# Antibody mutations at the surface of a TetR C-terminal domain protein

The binder covers a mostly helical surface on a TetR C-terminal Firmicutes type domain-containing protein from *Dubosiella newyorkensis*. The patch combines a leucine and a tyrosine at the end of one helix with a positively charged stretch near the end of the chain. All structures and binding effects here are predictions from modeling, not measurements.

Target sequence: MESMMTYESNQKMIAKMTELYGLDTENCKDILMRSCLFLLGIGTMICENHFSYTDEQISQMMKQTVADLVQGAKRRSI

Starting antibody Fv: VH: QVQLVQSGAEVKKPGSSVKVSCKASGGSSSSDDYKISWVRQAPGQGLEWMGGIIIKSGKANYAQKFQGRVTITADESTSTAYMELSSLRSEDTAVYYCAREEYIMILGVWGQGTTVTVSS VL: DIQMTQSPSSVSTSVGDRVTITCRASQDIFKMLAWYQQKPGKAPKLLIYDTDILQSGVPSRFSGSGSGTDFTLTISTLQPEDFATYYCQQTLVLPPTFGGGTKVDIK

In silico complex, binder last:
């Protein structure tokens, strides 16, 4: 149940990303994976007291990271 | 090096349809997939994206404003994209451009434009 | 849809002048903005993409800057061939949308 719902949530997000950015499914899967790993890294560093960021700072970092990944994918794609 | 050549000017009556062609030639990577966008420009006005197509897959997408009136197709064997606009109105009078996306949404090479005049 | 607002709508200027054109997006588009030049009776020509990267063959007197919602095209020393209309375009989301244009005319 939980893994199936997680899969459906990922499928909906990927479909939305393809419609929004004009990228193919494989690029959007890659962006989603890399974005999740980046967020996990931020959380780990905060938990180990290496970083002290506000929620707004984290949100901006995520937005910028996703934008950079989208821009890169567009440069590598049609 | 890549060139886009469009079909000639058209004069149409309201309610009719027009089909504009856009033939790509040149370039050493003509076997690669690429995307053609269609952009129009009414007299004295700015640029308006209508839709685009990925040539090899034939997959097209459209601006919501034109959904239902525009059909974009491609013939991979001739490297030609087509844009057909139906139910023409006087406000559809414009120059219609095709453009090749160098990168997604970045229009690096443009056709010469096709003037479509809709008058009664 | 993301609206793109250009200013000024026109500018009268002389050869040799510095010309600055601005473009504002209705929401954050990061650096995903292109600039086009269009001369009368001609198709637009790509000048700059991703805010500040010059297309091949574009003279270095053209430059772009900005991020987020506010962007600028600058022509450092206007040449006779630079009298044209300039359009910005956001490249972040479909549909790609254009500014209303800025006409650069001879004074």
């Amino acid at each position: 149940m939980e893994s199936m719902m997680t899969y459906e949530s990922n499928q909906k997000m990927i479909a939305k990303m393809t419609e929004l950015y004009g990228l193919d499914t494989e690029n959007c899967k890659d962006i989603l994976m890399r974005s999740c790993l980046f967020l996990l890294g931020i959380g780990t560093m905060i938990c180990e007291n290496h970083f002290s960021y506000t929620d707004e700072q984290i949100s901006q970092m995520m937005k910028q990271t996703v934008a950079d990944l989208v821009q890169g994918a567009k440069r590598r794609s049609i | 090096q890549v060139q886009l050549v469009q079909s000639g000017a058209e004069v149409k009556k309201p309610g009719s349809s027009v089909k504009v062609s856009c033939k790509a030639s040149g370039g050493s990577s003509s076997s690669d997939d690429y995307k053609i966008s269609w952009v129009r420009q009414a007299p004295g006005q700015g640029l308006e994206w209508m839709g685009g197509i990925i040539i090899k897959s034939g997959k097209a997408n459209y601006a919501q404003k034109f959904q239902g009136r525009v059909t974009i197709t491609a013939d991979e064997s001739t490297s030609t994209a087509y844009m057909e606009l139906s139910s023409l109105r006087s406000e559809d009078t414009a120059v219609y451009y095709c453009a090749r996306e160098e990168y997604i949404m970045i229009l690096g090479v443009w056709g010469q434009g096709t003037t479509v005049t809709v008058s009664s | 849809d993301i609206q793109m607002t250009q200013s000024p709508s026109s500018v009268s200027t002389s050869v040799g002048d510095r010309v600055t054109i601005t473009c504002r997006a209705s929401q954050d588009i990061f650096k995903m903005l292109a600039w086009y030049q269009q001369k009368p009776g001609k198709a637009p020509k790509l000048l700059i993409y991703d805010t500040d990267i010059l297309q091949s063959g574009v003279p270095s007197r053209f430059s772009g800057s900005g991020s987020g919602t506010d962007f600028t095209l600058t022509i450092s020393t206007l040449q006779p061939e630079d009298f044209a209309t300039y359009y910005c375009q956001q490249t972040l989301v479909l549909p790609p949308t254009f500014g209303g244009g800025t006409k650069v005319d001879i004074k």

Binder residues are marked HC (heavy chain) or LC (light chain), and unmarked residues belong to the target. Numbering is sequential along each chain. Each candidate is made from and compared with the template, the best design so far.

## 1. LC position 50

Mutating LC aspartate 50 to asparagine gives a candidate predicted to bind far worse. In the template, this CDR-L2 aspartate lies against Gln71 and Arg75, hydrogen bonding to the first and forming a salt bridge with the second. Asparagine keeps the shape but lacks the charge, and no reliable complex emerges, which suggests that the salt bridge matters.

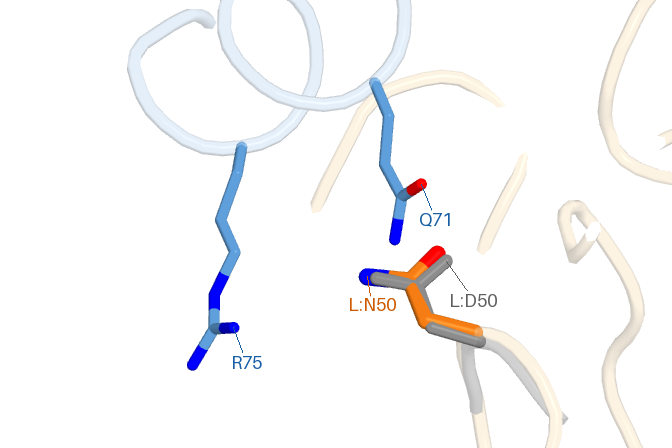
LC aspartate 50 to asparagine near Gln71 and Arg75, with the old side chain gray, the new one orange and target residues blue. Here and below, any dashes link polar atoms that lie close in one sampled model; only those that persist from model to model count as bonds in the text.

## 2. HC position 103, LC positions 50 and 92

Combining HC tyrosine 103 to glutamine, LC aspartate 50 to glutamine and LC leucine 92 to aspartate signals a possible large loss of predicted affinity. The original residues at the first two positions contact Arg75, while LC Leu92 rests on Tyr21. The candidate's placement is uncertain, and the mutations' effects cannot be separated.

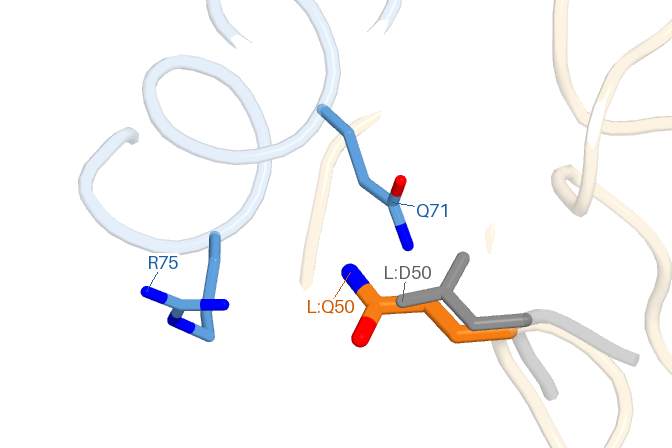
LC aspartate 50 to glutamine, with Gln71 and Arg75.

## 3. HC positions 34 and 103, LC position 50

Following HC tyrosine 34 to glutamate, HC tyrosine 103 to leucine and LC aspartate 50 to serine, the binder is expected to bind much more weakly. HC Tyr34 only grazes Ile78, but the other mutations both replace partners of Arg75. Modeling finds no dependable arrangement, and the missing LC Asp50 charge is again a plausible contributor.

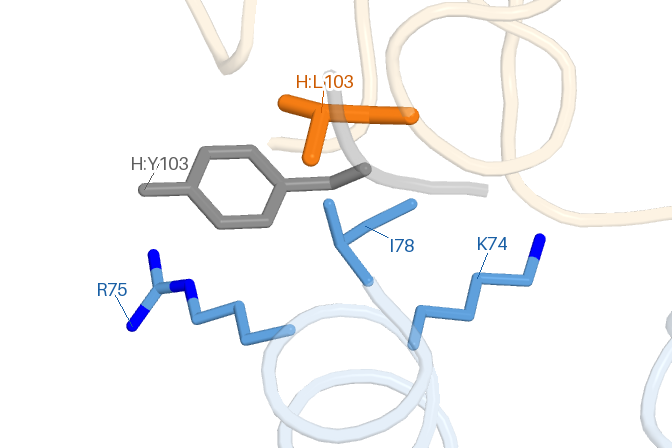
HC tyrosine 103 to leucine, with Lys74, Arg75 and Ile78.

## 4. LC position 32

When LC methionine 32 to asparagine is applied, predicted binding weakens. The CDR-L1 methionine lies against Gln71 and Lys74, whose side chains offer nonpolar carbon beneath their polar tips. A shorter, polar asparagine probably covers this surface less well, although its contacts cannot be modeled with confidence.

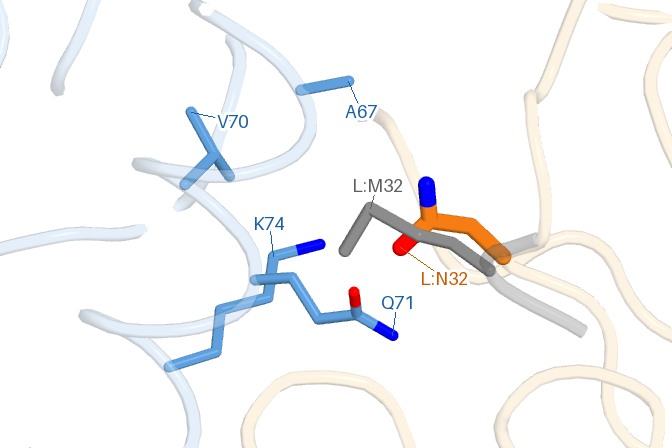
LC methionine 32 to asparagine, with Ala67, Val70, Gln71 and Lys74.

## 5. LC position 30

Versus the template, LC phenylalanine 30 to tryptophan is predicted to bind about equally well. The larger ring keeps Ala67 but trades Lys63 and Gln64 for Tyr21 and Val70. Elsewhere, HC Ile104 gains Leu23, HC Asp33 loses Ile78 and LC Asp50 loses its packing against Gln71. Gains and losses appear to balance, and the template keeps phenylalanine.

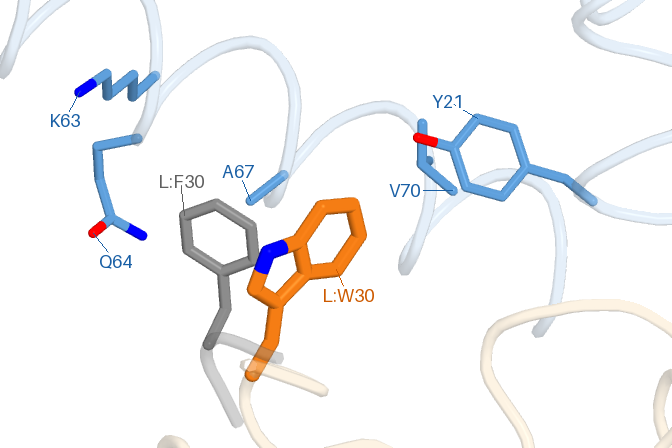
LC phenylalanine 30 to tryptophan, with Tyr21, Lys63, Gln64, Ala67 and Val70.

## 6. HC position 103, LC positions 50 and 93

Computed affinity following HC tyrosine 103 to phenylalanine, LC aspartate 50 to tyrosine and LC valine 93 to proline turns out far lower. The candidate removes a hydroxyl, eliminates the acidic partner of Arg75 and constrains CDR-L3 where valine meets Leu20 and Tyr21. No trustworthy complex results, and no single mutation can be held responsible.

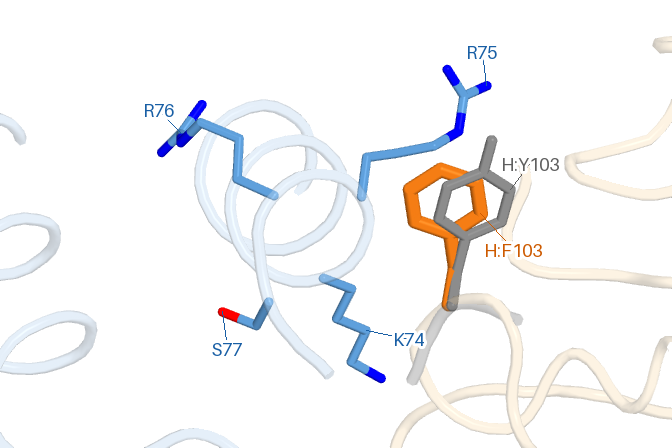
HC tyrosine 103 to phenylalanine, laid onto the template's pose, with Lys74, Arg75, Arg76 and Ser77.

## 7. HC positions 33 and 104, LC position 31

The candidate carrying HC aspartate 33 to phenylalanine, HC isoleucine 104 to glutamate and LC lysine 31 to leucine is predicted to bind worse. HC Phe33 has no stable contact to replace that with Ile78. HC Glu104 keeps Lys74, adds a backbone hydrogen bond to it and reaches Gly22, but gives up Ser77 and Ile78.

LC position 31 only brushes Gln71 in either form, and LC Phe30 loses Gln64. Reduced coverage of the target's tail may outweigh the new bond.

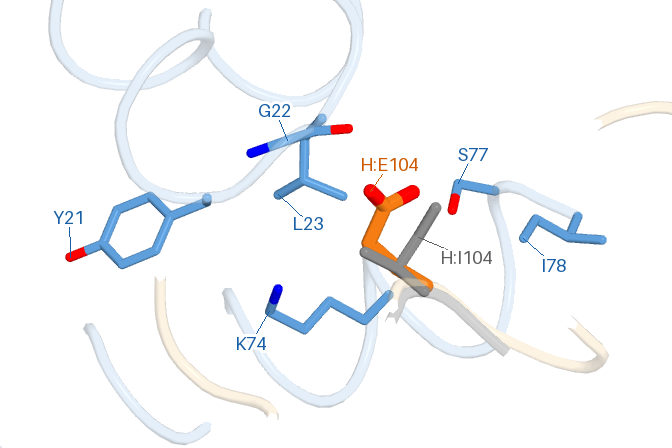
HC isoleucine 104 to glutamate, with Tyr21, Gly22, Leu23, Lys74, Ser77 and Ile78.

## 8. LC position 93

LC valine 93 to proline, taken alone, points to a possible large drop in modeled affinity. The valine sits on Leu20 and Tyr21, and its neighbors make backbone hydrogen bonds to Lys74 and Leu20. Proline restricts backbone geometry and may distort this segment, though the modeled complex is too uncertain to confirm that.

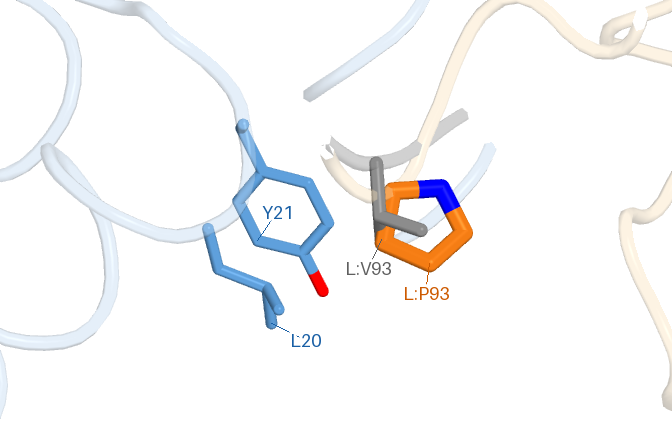
LC valine 93 to proline, laid onto the template's pose, with Leu20 and Tyr21.

## 9. HC position 104

Following HC isoleucine 104 to glutamine, the binder is expected to hold the target far more weakly. The CDR-H3 isoleucine fits against Lys74, Ser77 and Ile78, whereas the glutamine candidate has no well-defined placement. Together with candidate 7, this suggests a preference for a nonpolar side chain. The contacts do not explain why that glutamate-containing candidate suffers less.

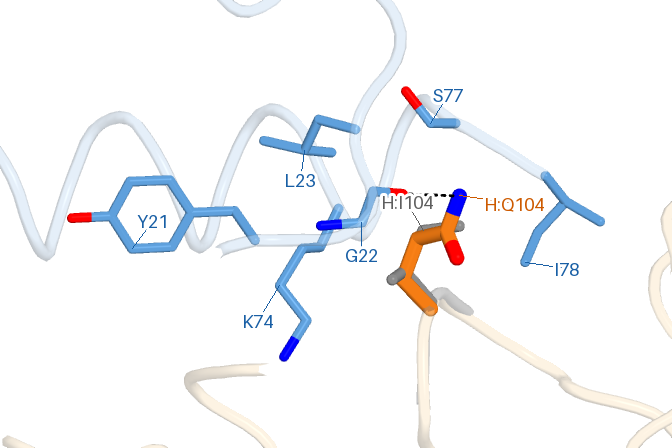
HC isoleucine 104 to glutamine, with Tyr21, Gly22, Leu23, Lys74, Ser77 and Ile78.

## 10. HC position 34, LC positions 49 and 92

When HC tyrosine 34 to threonine, LC tyrosine 49 to asparagine and LC leucine 92 to aspartate are applied, predicted binding weakens. HC Thr34 loses a marginal contact with Ile78, and LC Asn49 loses the framework tyrosine's contact with Arg75. LC Asp92 retains the backbone hydrogen bond to Lys74 but no longer rests on Tyr21. All the replacements are smaller, so lost packing is a likely shared cause.

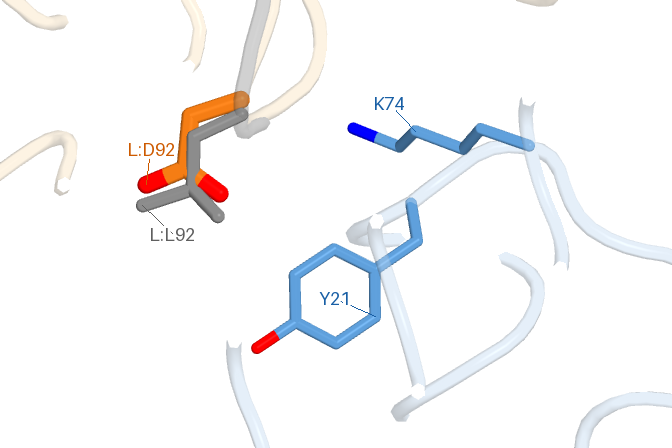
LC leucine 92 to aspartate, with Tyr21 and Lys74.

## 11. LC positions 30, 53 and 94

Versus the template, the combination of LC phenylalanine 30 to leucine, LC isoleucine 53 to phenylalanine and LC leucine 94 to aspartate is predicted to bind much worse. Originally, LC Phe30 covers Lys63, Gln64 and Ala67, and LC Ile53 skims Arg75. LC Leu94 touches Gly22 and shares a backbone hydrogen bond with Leu20.

An aspartate there might be repelled by nearby Glu19, but without a credible model of the complex the cause remains open.

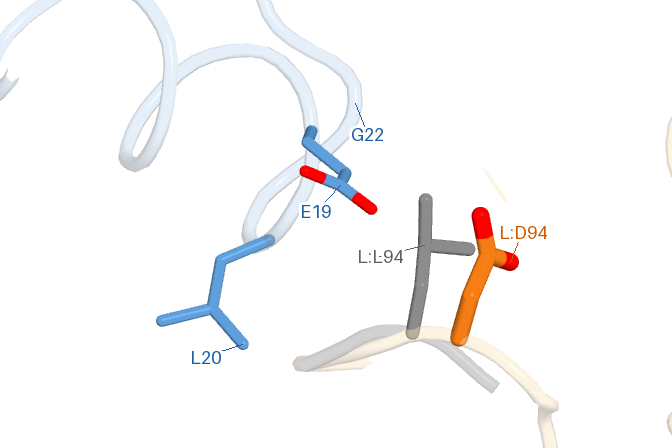
LC leucine 94 to aspartate, with Glu19, Leu20 and Gly22.

## 12. LC position 50

Computed affinity following LC aspartate 50 to glutamine alone is far lower. Glutamine could in principle hydrogen bond to Gln71, but it cannot form the salt bridge with Arg75, and the candidate is not reliably placed. Every neutral replacement tried here accompanies a large predicted loss, which implies a need for the negative charge.

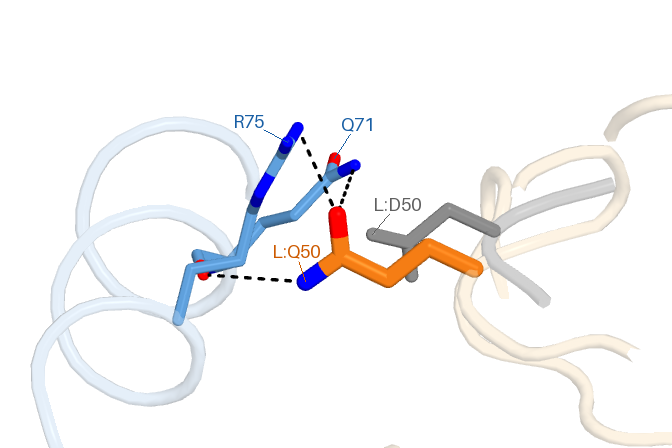
LC aspartate 50 to glutamine, with Gln71 and Arg75.

## 13. HC position 103

On its own, HC tyrosine 103 to leucine yields a candidate predicted to bind worse. Leucine still meets Arg75 and also reaches Ile78, while HC Asp33 loses its contact with Ile78. An aromatic ring can lie against arginine's flat, charged end in a way that leucine cannot, which may explain the preference for tyrosine.

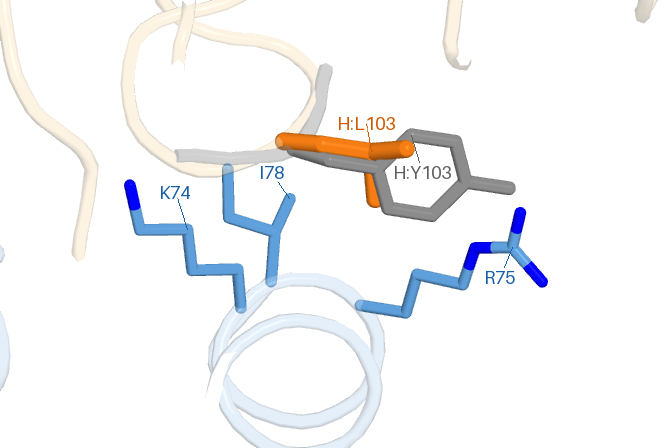
HC tyrosine 103 to leucine, with Lys74, Arg75 and Ile78.

## 14. LC position 92

LC leucine 92 to phenylalanine signals a possible large gain in predicted affinity. Both residues lie against Tyr21 and hydrogen bond through the backbone to Lys74, and HC Asp33 loosens from Ile78. No new partner explains the gain, but a broad aromatic ring may fit Tyr21 better, consistent with aspartate losing that contact in candidate 10. This candidate becomes the template.

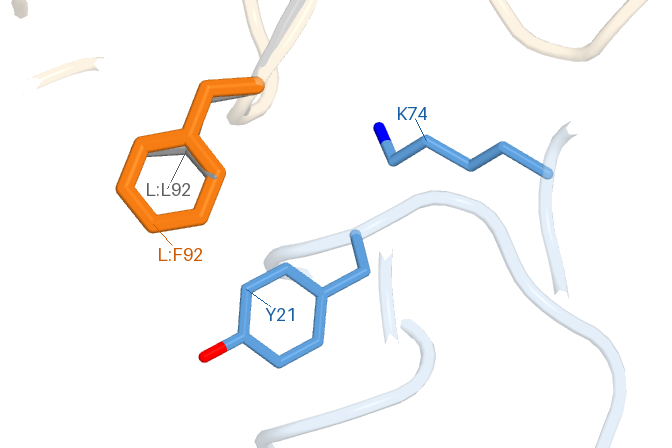
LC leucine 92 to phenylalanine, with Tyr21 and Lys74.

## 15. HC position 33, LC positions 30 and 91

Following HC aspartate 33 to asparagine, LC phenylalanine 30 to tyrosine and LC threonine 91 to aspartate, the binder is expected to bind more strongly. HC Asn33 restores packing against Ile78, and LC Tyr30 keeps Gln64 and Ala67 while releasing Lys63. LC Asp91 preserves the backbone hydrogen bond to Lys74 and adds a salt bridge to Arg75.

Meanwhile, LC Met32 loses contact with Ala67, and LC Asp50 packs less against Gln71 but keeps its hydrogen bond. The added salt bridge is a plausible contributor, although no mutation is isolated. All three enter the template alongside LC Phe92.

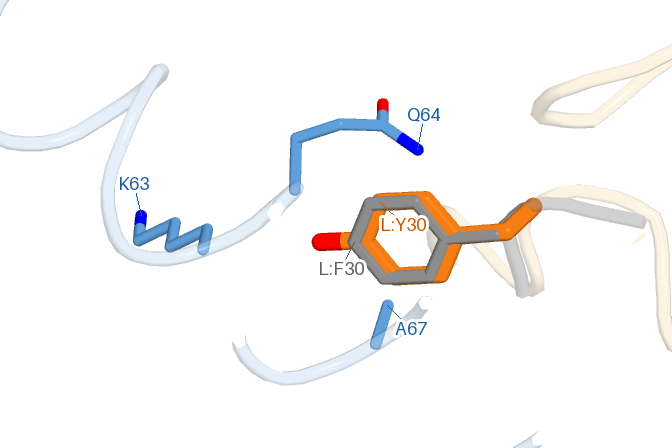
LC phenylalanine 30 to tyrosine, with Lys63, Gln64 and Ala67.

## 16. HC position 102

When HC glutamate 102 to glutamine is applied, predicted binding stays about the same. The glutamate is only just within reach of Ile78, and the glutamine makes no lasting target contact. Charge appears to matter little at this peripheral position, and the template is retained.

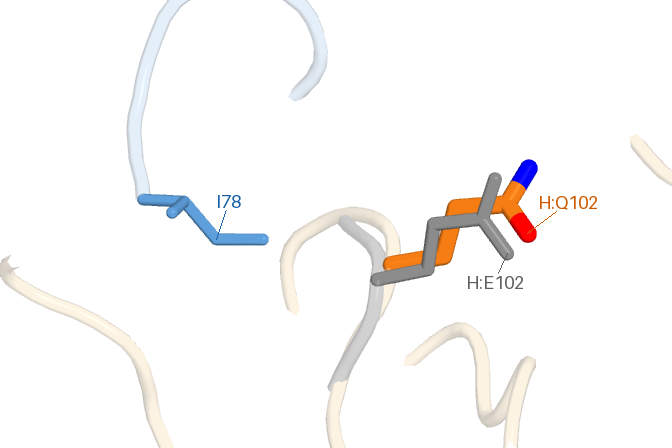
HC glutamate 102 to glutamine, with Ile78.

## 17. HC positions 33 and 103, LC position 91

Versus the template, HC asparagine 33 to methionine, HC tyrosine 103 to glutamate and LC aspartate 91 to glutamine together are predicted to bind far worse. HC Met33 loses Ile78, and LC Gln91 keeps the backbone bond to Lys74 but forfeits the salt bridge. HC Glu103 stays against Arg75 and forms its own salt bridge, while LC Met32 regains Ala67.

The relocated salt bridge apparently does not offset the combined losses, so the template stands.

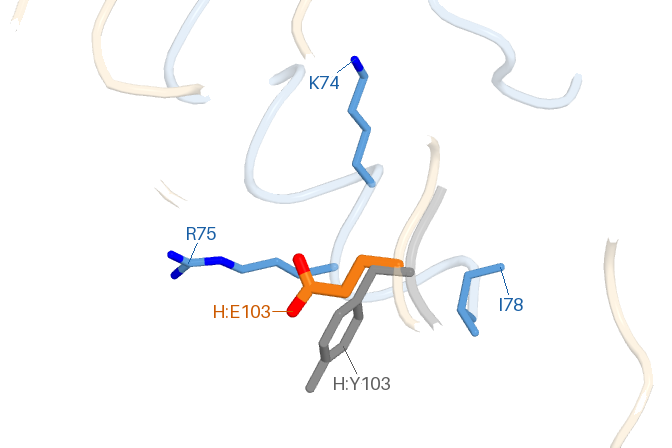
HC tyrosine 103 to glutamate, with Lys74, Arg75 and Ile78.

## Final design

The best design is candidate 15, which differs from the start by HC Asn33, LC Tyr30, LC Asp91 and LC Phe92. It is predicted to bind far better than the starting antibody, and its interface is modeled with confidence.

Final sequence: VH: QVQLVQSGAEVKKPGSSVKVSCKASGGSSSSDNYKISWVRQAPGQGLEWMGGIIIKSGKANYAQKFQGRVTITADESTSTAYMELSSLRSEDTAVYYCAREEYIMILGVWGQGTTVTVSS VL: DIQMTQSPSSVSTSVGDRVTITCRASQDIYKMLAWYQQKPGKAPKLLIYDTDILQSGVPSRFSGSGSGTDFTLTISTLQPEDFATYYCQQDFVLPPTFGGGTKVDIK

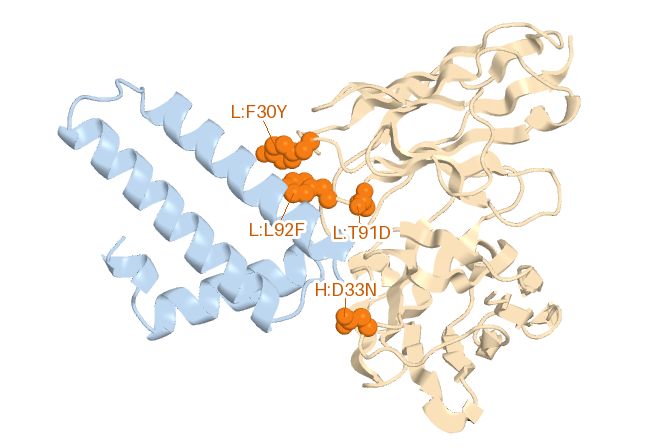
The whole final complex, with the target pale blue, the binder pale orange and side chains that differ from the start as orange spheres.

## What the predictions favor

At Arg75, the predictions favor aspartate at LC position 50, which also hydrogen bonds to Gln71, and tyrosine at HC position 103. A further aspartate at LC position 91 fits this chemistry, though its benefit is seen only in combination.

At Leu20 and Tyr21, they favor nonpolar coverage from LC Phe92 and LC Val93, with HC Met105 also touching Tyr21. The phenylalanine gives the clearest single improvement. Backbone hydrogen bonds from LC positions 91 and 92 to Lys74, and from LC position 94 to Leu20, hold this loop against the target.

Around these sites, HC Ile104 and LC Met32 supply nonpolar packing against Lys74 and Gln71, respectively. LC position 30 accommodates several aromatic rings over Ala67, and HC Asn33 meets Ile78 at the edge.

The changes to avoid are neutralizing LC Asp50, placing proline at LC position 93, replacing HC Tyr103 with leucine, and putting polar side chains at HC position 104 or LC position 32.